User: Let's start with the surface this nanobody covers on its target, a heme-binding protein from the Terrabacteria group. Helices, strands and loops meet there, and greasy side chains such as methionine, proline, leucine and phenylalanine lie among acidic glutamates. Here are the sequences, each numbered sequentially along its chain.
Target protein: MQSGDRSTILLEEAQAVIQAAMEKAREIGQPMNVAVVDNGRDLKAFARMEDAWLGSINIAVDKAFTSASFLMPTQELAEMTQPGQPLYGLETTNEGRVINFAGGIPLMRGEEVAGAVGVSGGTVDQDQEVAEAGAAAF
Starting nanobody: QVQLVESGGGLVQAGGSLRLSCAASGITSRINSMAWYRQDPGKQRALVARIFRSGITYYDDSVKGRFTISRDNAKNTVHLQMNSLKPEDTAVYYCNARGPIPPDDYWGQGTQVTVSS

Predicted starting complex, target first:
């Protein structure tokens, strides 16, 4: 897609999202990985806080990827992807990058997704709280 | 059949408040989000606010701090509390409910909001 559609997130905006997320992470005492992708699902910016769990680096990126891909917070996918639900198995698509638990949030400009933020490093509730703080700066 | 019915519109003076309500019936368990849109004469519908089942909300910049969207998941209802109303808020407001994948949209018939100066 054309980057000139003006809906995609700018670097300065992504950095503001990351800073706000890290501020919340410091407030709650939980080091985090924070990723922002653009509206094409490509990584725009990333920060790893000191002592953040290394196993969640790719999880943070893929939460952002997922939110931009499905135009919804990753938390919304949790119920739909349980055993017996119609989208069970969704997490095996997109080369295994779909994350179906909390911590990813689309960054909206009007009706359009400009990008998404993904946060991982704590409990899913902590991840979501930090992601919400980041998204609020957009 | 899914039906969305709006209520709460009307005429109000600038600076006043209105609370829009929308009740959805015939709904299965697959409504991911509910929203309010507005339509001005000759324009396409524009998003005012959206709320997901999780409670995550989005607002158009022109209404942030003045409007609050909320939903009652048990009743499949969505509300828009409209405070500090301005004449430019005058429009027909539509309730939207959106399914998950694919994101099928359901629409109400609209309710008029008129803000007099």
């Amino acid at each position: 897609m054309q980057s000139g559609d003006r809906s995609t997130i700018l670097l300065e905006e992504a950095q503001a999202v990351i800073q706000a997320a890290m501020e919340k992470a410091r407030e709650i005492g939980q080091p985090m990985n924070v990723a922002v992708v653009d509206n094409g699902r490509d990584l725009k910016a990333f920060a790893r806080m000191e002592d953040a769990w290394l196993g969640s680096i790719n999880i943070a990126v893929d939460k952002a990827f997922t939110s931009a891909s499905f135009l919804m917070p990753t938390q919304e996918l949790a119920e739909m992807t349980q055993p017996g639900q119609p989208l069970y198995g969704l997490e095996t698509t997109n080369e295994g990058r779909v994350i179906n638990f909390a911590g990813g949030i689309p960054l909206m400009r009007g009706e359009e997704v400009a990008g998404a933020v993904g946060v991982s490093g704590g409990t899913v509730d902590q991840d979501q709280e930090v992601a919400e703080a980041g998204a609020a700066a957009f | 059949q899914v039906q969305l019915v709006e209520s709460g519109g009307g005429l109000v003076q600038a600076g006043g408040s209105l609370r829009l309500s929308c009740a959805a019936s015939g709904i299965t368990s697959r409504i991911n989000s509910m929203a309010w849109y507005r339509q001005d004469p000759g324009k396409q519908r524009a998003l005012v606010a959206r709320i997901f089942r999780s409670g995550i909300t989005y607002y158009d910049d022109s209404v942030k701090g003045r409007f609050t969207i909320s939903r009652d998941n048990a009743k499949n209802t969505v509300h828009l509390q409209m405070n500090s109303l301005k004449p430019e808020d005058t429009a027909v407001y539509y309730c939207n409910a959106r399914g998950p994948i694919p994101p099928d949209d359901y629409w109400g018939q609209g309710t008029q909001v008129t803000v007099s100066s």
How should I read the outcomes we discuss?

Expert: As predictions. The structures are modelled, and each binding effect is judged by computer from the modelled interface, not measured at the bench. Each swap is compared with the running best, which at first is the starting nanobody.

User: The first round is in the nanobody's second binding loop: Phe52 to Ser. What happens?

Expert: Phe52 to Ser is predicted to be damaging, so the starting design remains the running best. Phe52 lies against the target's Met72, Pro73 and Glu76. With serine the model gives no reliable placement, so its new contacts can't be read. A likely reason is that serine is too small and polar to replace a broad aromatic ring on this greasy patch.

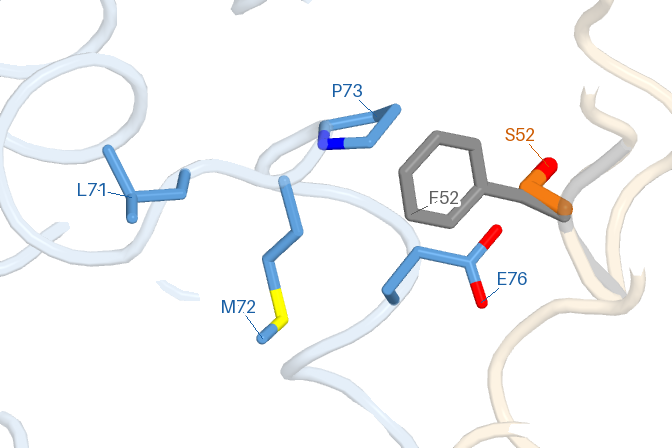
Phe52 to Ser, with the old side chain in gray, the new one in orange and target residues Leu71, Met72, Pro73 and Glu76 in blue, the variant laid onto the earlier pose. Dashes in these pictures mark polar contacts in a single prediction; the description keeps to bonds found in a majority of the models.

User: The next round pairs two swaps, Arg30 to Trp in the first binding loop and Phe52 to His in the second. How does the pair do?

Expert: Predicted affinity decreases with Arg30 to Trp and Phe52 to His together, and the running best stays put. Arg30 has no steady target contact in the starting model, while Phe52 covers Met72, Pro73 and Glu76. The variant's pose is too uncertain to show what either new side chain does. Histidine is aromatic but more polar than phenylalanine, which may suit the greasy part of this site poorly. The pairing doesn't show which swap costs more.

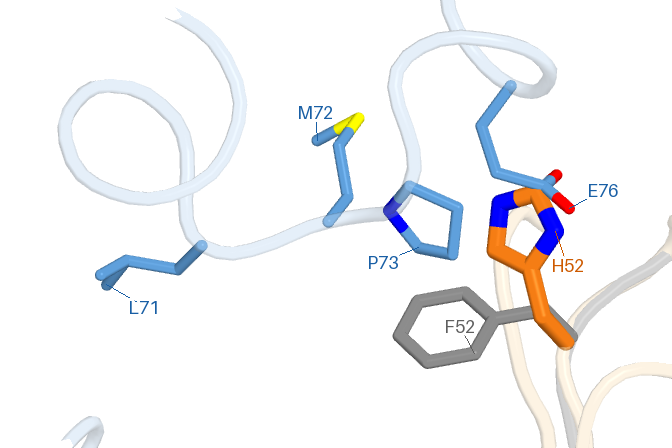
Phe52 to His beside target residues Leu71, Met72, Pro73 and Glu76, with the variant laid onto the earlier pose.

User: Now Ser54 to Gly, also in the second loop. Does removing that side chain matter?

Expert: It matters a great deal: Ser54 to Gly is predicted to be highly advantageous and becomes the running best. Ser54 rests on the target's Gln75 and bonds to Glu76 through both its side chain and its backbone. Glycine gives up the side-chain hydrogen bond but keeps the backbone one. Nearby, the nanobody's Ile56 now also touches Glu132. The serine side chain seems dispensable here, though these contacts don't explain so large a gain.

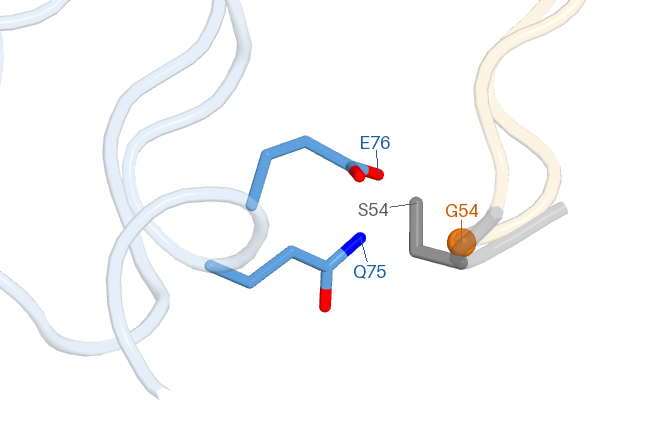
Ser54 to Gly beside target residues Gln75 and Glu76.

User: Starting from the glycine design, take Arg30 to Ile with Ile101 to Leu, the second of these in the third binding loop. What is the result?

Expert: Arg30 to Ile with Ile101 to Leu is tolerated, with predicted affinity essentially unchanged, so the glycine design stays in place. In that design Arg30 forms salt bridges with Glu76 and Glu79, bonds to the backbone of Glu76 and touches Met80. Isoleucine keeps only greasy contact, with Glu79 and Met80. Leu101 still meets Leu87 but loses Phe70. In partial exchange, the nanobody's Asn32 and Arg53 gain hydrogen bonds to Glu76. Those gains may offset the lost charge pairing.

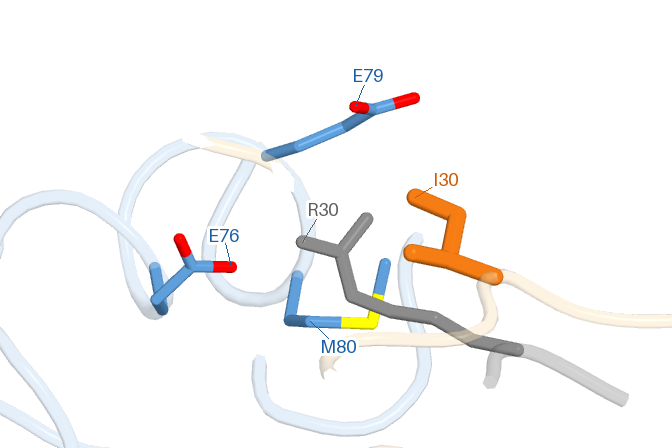
Arg30 to Ile beside target residues Glu76, Glu79 and Met80.

User: What about Ile56 to Leu in the second loop, together with Arg98 to Tyr in the third?

Expert: That pair, Ile56 to Leu and Arg98 to Tyr, is predicted to be severely damaging, and the running best doesn't change. Ile56 packs against Pro73, Ile105 and Glu132, while Arg98 makes only slight contact with Glu111. Neither new side chain can be placed with confidence. Leucine is as greasy as isoleucine but branches differently, so shape may matter at 56. Losing a positive charge near Glu111 could also hurt, and the round can't separate the two.

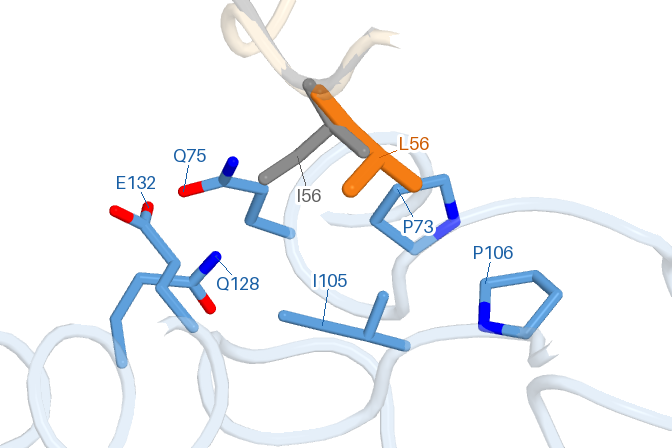
Ile56 to Leu beside target residues Pro73, Gln75, Ile105, Pro106, Gln128 and Glu132, with the variant laid onto the earlier pose.

User: Back to position 52, this time alone: Phe52 to Tyr. It keeps the ring and adds a hydroxyl. Is that acceptable?

Expert: Not in the model: Phe52 to Tyr lowers predicted affinity sharply, and phenylalanine stays in the running best. The original ring sits on Met72, Pro73 and Glu76, and the tyrosine version yields no dependable pose. The added polar hydroxyl may be unwelcome beside Met72 and Pro73, but the model shows no specific clash or lost bond to confirm it.

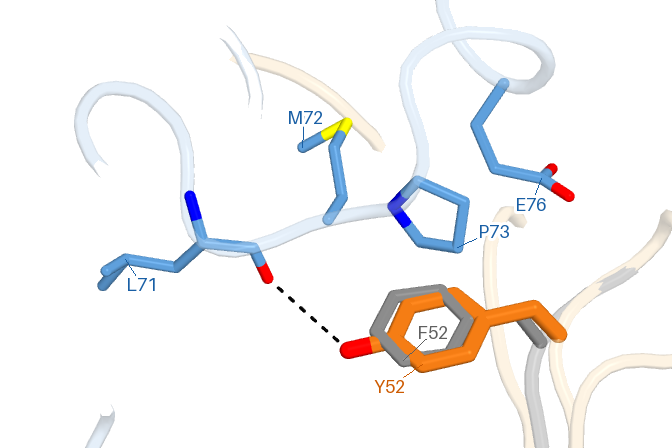
Phe52 to Tyr beside target residues Leu71, Met72, Pro73 and Glu76.

User: And Phe52 to Tyr combined with Tyr58 to Phe, near the end of the second loop?

Expert: Phe52 to Tyr with Tyr58 to Phe is again strongly damaging by prediction, so the design to beat is the same. Tyr58 uses its side chain to bond to the backbone of Pro106 and also packs on Met108. Phenylalanine has no hydroxyl to make that bond. Still, the pose is unreliable, and the swap at 52 is already very costly alone, so this says little about position 58.

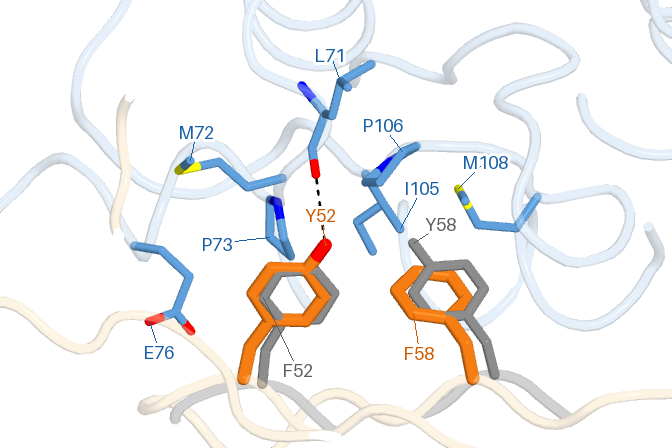
Phe52 to Tyr and Tyr58 to Phe beside target residues Leu71, Met72, Pro73, Glu76, Ile105, Pro106 and Met108.

User: The next round joins Phe52 to His and Ile56 to Leu. What does the model say?

Expert: Predicted affinity falls heavily with Phe52 to His and Ile56 to Leu, leaving the running best as it was. The two original residues sit side by side on the target: Phe52 on Met72, Pro73 and Glu76, and Ile56 on Pro73, Ile105 and Glu132. No trustworthy pose emerges for the pair. A more polar ring and a differently shaped greasy chain may together disturb the shared packing around Pro73, but their shares of the loss are unknown.

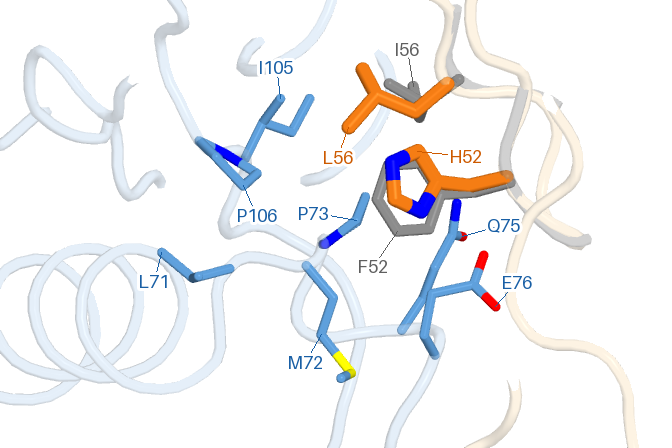
Ile56 to Leu and Phe52 to His beside target residues Leu71, Met72, Pro73, Gln75, Glu76, Ile105 and Pro106, with the variant laid onto the earlier pose.

User: Now a single swap in the third loop, Ile101 to Met. How does it fare?

Expert: Ile101 to Met is predicted to be damaging, though less drastically, and isoleucine is kept. Ile101 packs against Phe70 and Leu87. Methionine is greasy too, yet it makes no steady contact with the target in the model. Its long, flexible chain may simply not settle in this pocket.

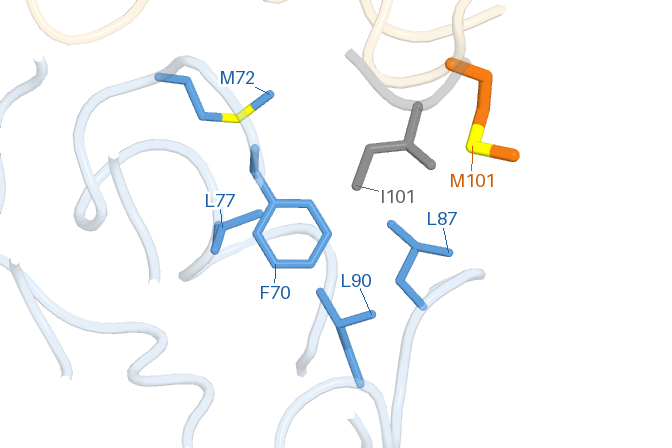
Ile101 to Met beside target residues Phe70, Met72, Leu77, Leu87 and Leu90.

User: Position 58 returns with a different partner: Phe52 to Tyr and Tyr58 to Leu. Any change?

Expert: The combination of Phe52 to Tyr and Tyr58 to Leu is predicted to be badly damaging, so nothing is carried forward. Leucine can't replace the side-chain hydrogen bond from Tyr58 to the backbone of Pro106, and it also lacks the ring that meets Met108. That loss may contribute. But the pose is unclear, and tyrosine at 52 could account for the drop by itself.

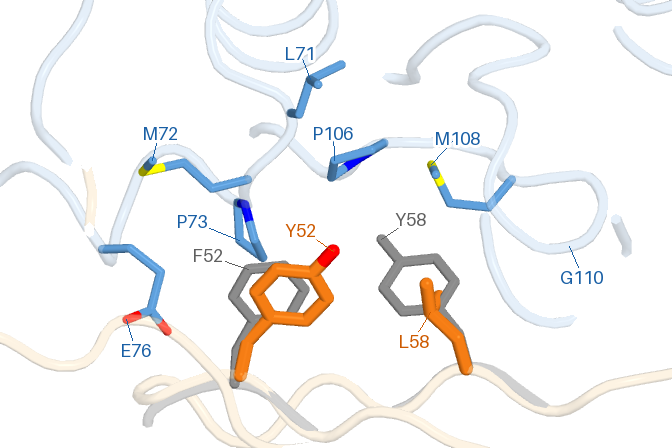
Phe52 to Tyr and Tyr58 to Leu beside target residues Leu71, Met72, Pro73, Glu76, Pro106, Met108 and Gly110, with the variant laid onto the earlier pose.

User: Let's move to two other positions: Asn32 to Lys in the first loop and Pro100 to Val in the third.

Expert: Asn32 to Lys with Pro100 to Val causes a large drop in predicted affinity, and the running best holds. Asn32 only grazes Met72 and Glu76, and Pro100 rests on Met80. A lysine near Glu76 looks reasonable on charge alone, so the old contacts don't explain the result. With no firm pose for the variant, the fault can't be assigned to either swap.

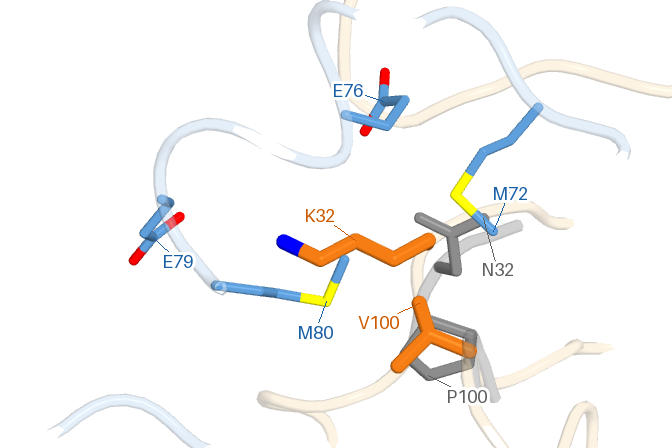
Pro100 to Val and Asn32 to Lys beside target residues Met72, Glu76, Glu79 and Met80.

User: Next come Asn32 to Phe and Phe52 to Ile. Can a ring at 32 stand in for the one at 52?

Expert: Apparently not: Asn32 to Phe with Phe52 to Ile is predicted to be very damaging, and both original residues stay. Asn32 has only light contact with Met72 and Glu76, whereas Phe52 covers both of them and Pro73. Isoleucine is greasy but lacks a flat ring, which may leave this patch poorly covered. The pose is too uncertain to check that, or to judge Phe32 separately.

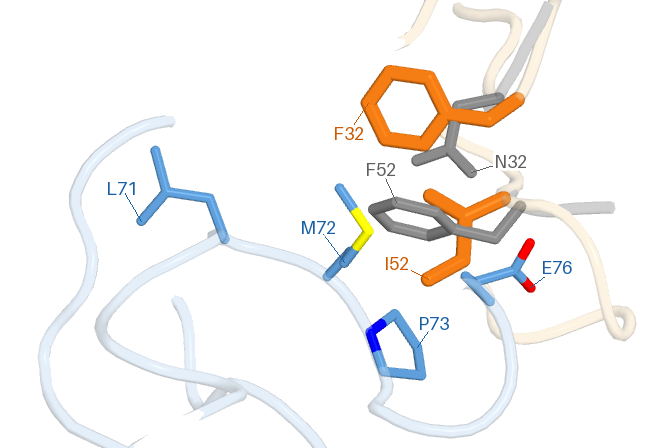
Phe52 to Ile and Asn32 to Phe beside target residues Leu71, Met72, Pro73 and Glu76, with the variant laid onto the earlier pose.

User: Then two aromatic swaps together: Ile56 to Tyr in the second loop and Ile101 to Trp in the third.

Expert: Ile56 to Tyr with Ile101 to Trp is predicted to be advantageous, and the pair becomes the running best. Tyr56 keeps the contacts with Pro73, Ile105 and Glu132. Trp101 keeps Phe70 and Leu87 and adds Leu90, probably because its larger ring system reaches more of the greasy pocket. The nanobody's Arg53 also regains a salt bridge with Glu79, while Tyr58 loses its bond to the backbone of Pro106. The gain belongs to the pair, not to either swap alone.

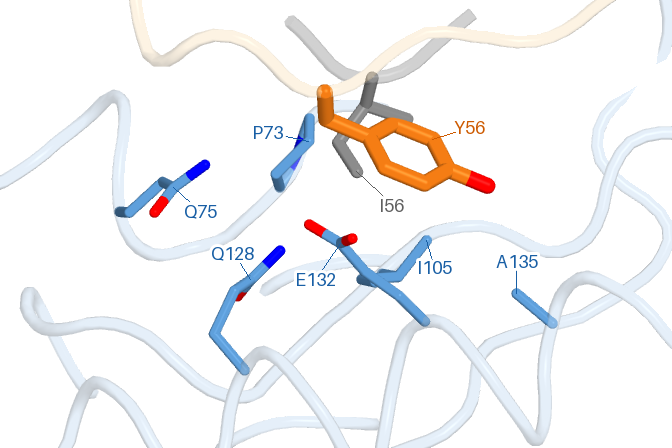
Ile56 to Tyr beside target residues Pro73, Gln75, Ile105, Gln128, Glu132 and Ala135.

User: On that new background, what do Phe52 to Tyr and Pro100 to Val do?

Expert: Phe52 to Tyr and Pro100 to Val are together predicted to be severely damaging, so the running best keeps Phe52 and Pro100. This time the contacts are visible. Tyr52 still touches Met72, Pro73 and Glu76, and Val100 touches Met72 as well as Met80. Elsewhere, Arg53 loses its salt bridge with Glu79 and Trp101 lets go of Leu90. Those losses may contribute, but they don't clearly account for so large a drop.

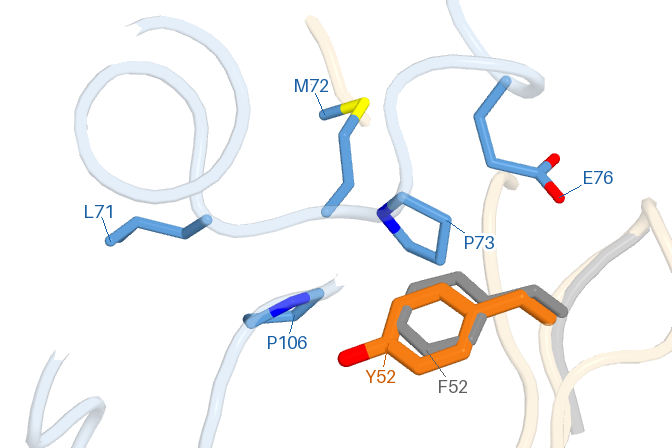
Phe52 to Tyr beside target residues Leu71, Met72, Pro73, Glu76 and Pro106.

User: And Phe52 to Met, on its own?

Expert: Phe52 to Met is predicted to be strongly damaging, and phenylalanine survives again. The nanobody is modelled in a different pose, with Met52 against the target's Arg26, Gly29, Gln30, Pro31 and Met49 instead of Met72, Pro73 and Glu76. Methionine is greasy but not aromatic, so it may not hold the original site as the ring does.

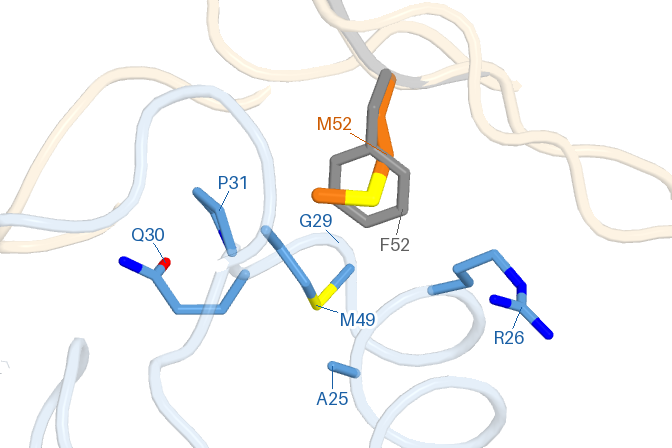
Phe52 to Met beside target residues Ala25, Arg26, Gly29, Gln30, Pro31 and Met49, with the old binder laid onto the new pose.

User: What follows from Trp101 to Ile and Pro103 to Ile, both in the third loop?

Expert: Predicted affinity decreases with Trp101 to Ile and Pro103 to Ile, so tryptophan remains in the running best. Trp101 covers Phe70, Leu87 and Leu90, and Ile101 holds none of them steadily here. Position 103 has no steady target contact before or after. The lost aromatic surface at 101 is the likelier reason, though the pairing leaves some doubt.

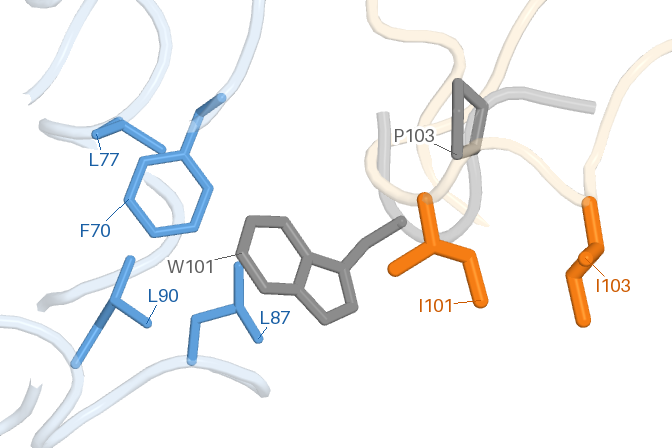
Trp101 to Ile and Pro103 to Ile beside target residues Phe70, Leu77, Leu87 and Leu90.

User: Would a bigger ring help at position 56, with Tyr56 to Trp?

Expert: Tyr56 to Trp is tolerated but brings no real change in predicted affinity, so tyrosine stays. Trp56 keeps Pro73, Ile105 and Glu132 and adds Pro106, while the nanobody's Tyr58 gains contact with Gly110. Tyrosine may already cover this patch well enough that extra ring area adds little.

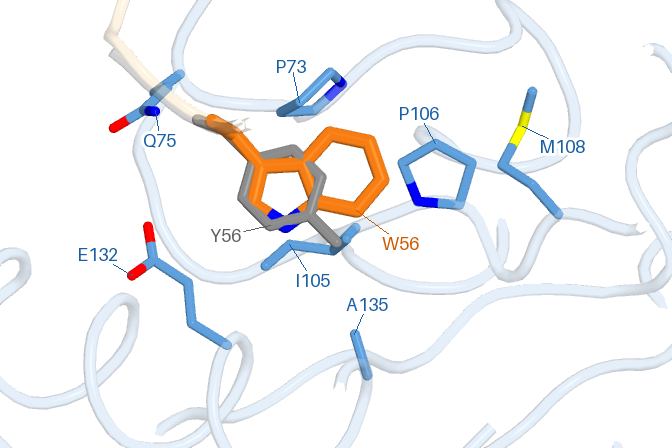
Tyr56 to Trp beside target residues Pro73, Gln75, Ile105, Pro106, Met108, Glu132 and Ala135.

User: The next round combines Phe52 to Trp with Gly54 to Lys. What is the prediction?

Expert: Phe52 to Trp with Gly54 to Lys is predicted to be advantageous and replaces the running best. Trp52 keeps Pro73 and Glu76 and exchanges Met72 for Met108. Lys54 keeps the backbone hydrogen bond to Glu76 and adds side-chain contact with Gln75 and Glu76, where its positive charge should suit the glutamate. Tyr58 also touches Gly110. The two swaps came together, so their shares of the gain are unknown.

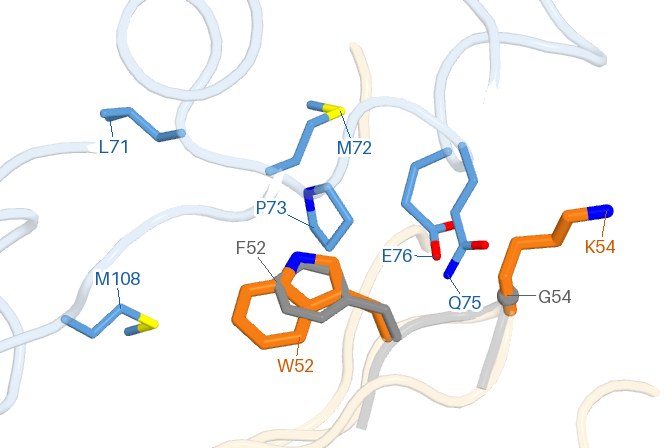
Phe52 to Trp and Gly54 to Lys beside target residues Leu71, Met72, Pro73, Gln75, Glu76 and Met108.

User: So which design finishes on top?

Expert: That last one. Compared with the start, it carries Phe52 to Trp, Ser54 to Lys, Ile56 to Tyr and Ile101 to Trp, and its predicted affinity is far higher. Whether it really binds is unknown.
Final nanobody: QVQLVESGGGLVQAGGSLRLSCAASGITSRINSMAWYRQDPGKQRALVARIWRKGYTYYDDSVKGRFTISRDNAKNTVHLQMNSLKPEDTAVYYCNARGPWPPDDYWGQGTQVTVSS

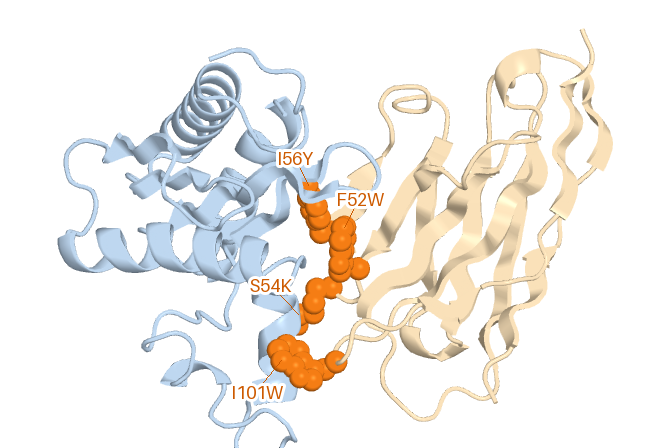
The whole final complex, with the target in pale blue, the nanobody in pale orange and the side chains that differ from the start as orange spheres.

User: What does this target want from a binder, then?

Expert: The predictions favor broad aromatic side chains over the greasy patches, with positive charge near the glutamates.

Position 52 is the most sensitive. It favors a large, mostly apolar ring: phenylalanine works, and tryptophan does well alongside Lys54. Serine, tyrosine and methionine each fail alone, and histidine and isoleucine appear only in losing pairs, so small, more polar or non-aromatic choices are best avoided.

Position 101 faces Phe70, Leu87 and Leu90 and favors tryptophan, though that gain came with Tyr56. Methionine is a poor choice. Position 56, against Pro73, Ile105 and Glu132, accepts tyrosine or tryptophan about equally, while leucine appears only in losing pairs.

At 54, the backbone bond to Glu76 persists with serine, glycine and lysine. Glycine clearly beats serine, and lysine looks good in company with Trp52.

Arg30 and Arg53 both pair with Glu79 in the final model, which suits the acidic edge. Arg30 may be replaceable, since isoleucine was tolerated there alongside Leu101. Keeping Tyr58, Asn32 and Pro100 is the cautious choice, because their replacements were tried only in losing pairs and never judged alone.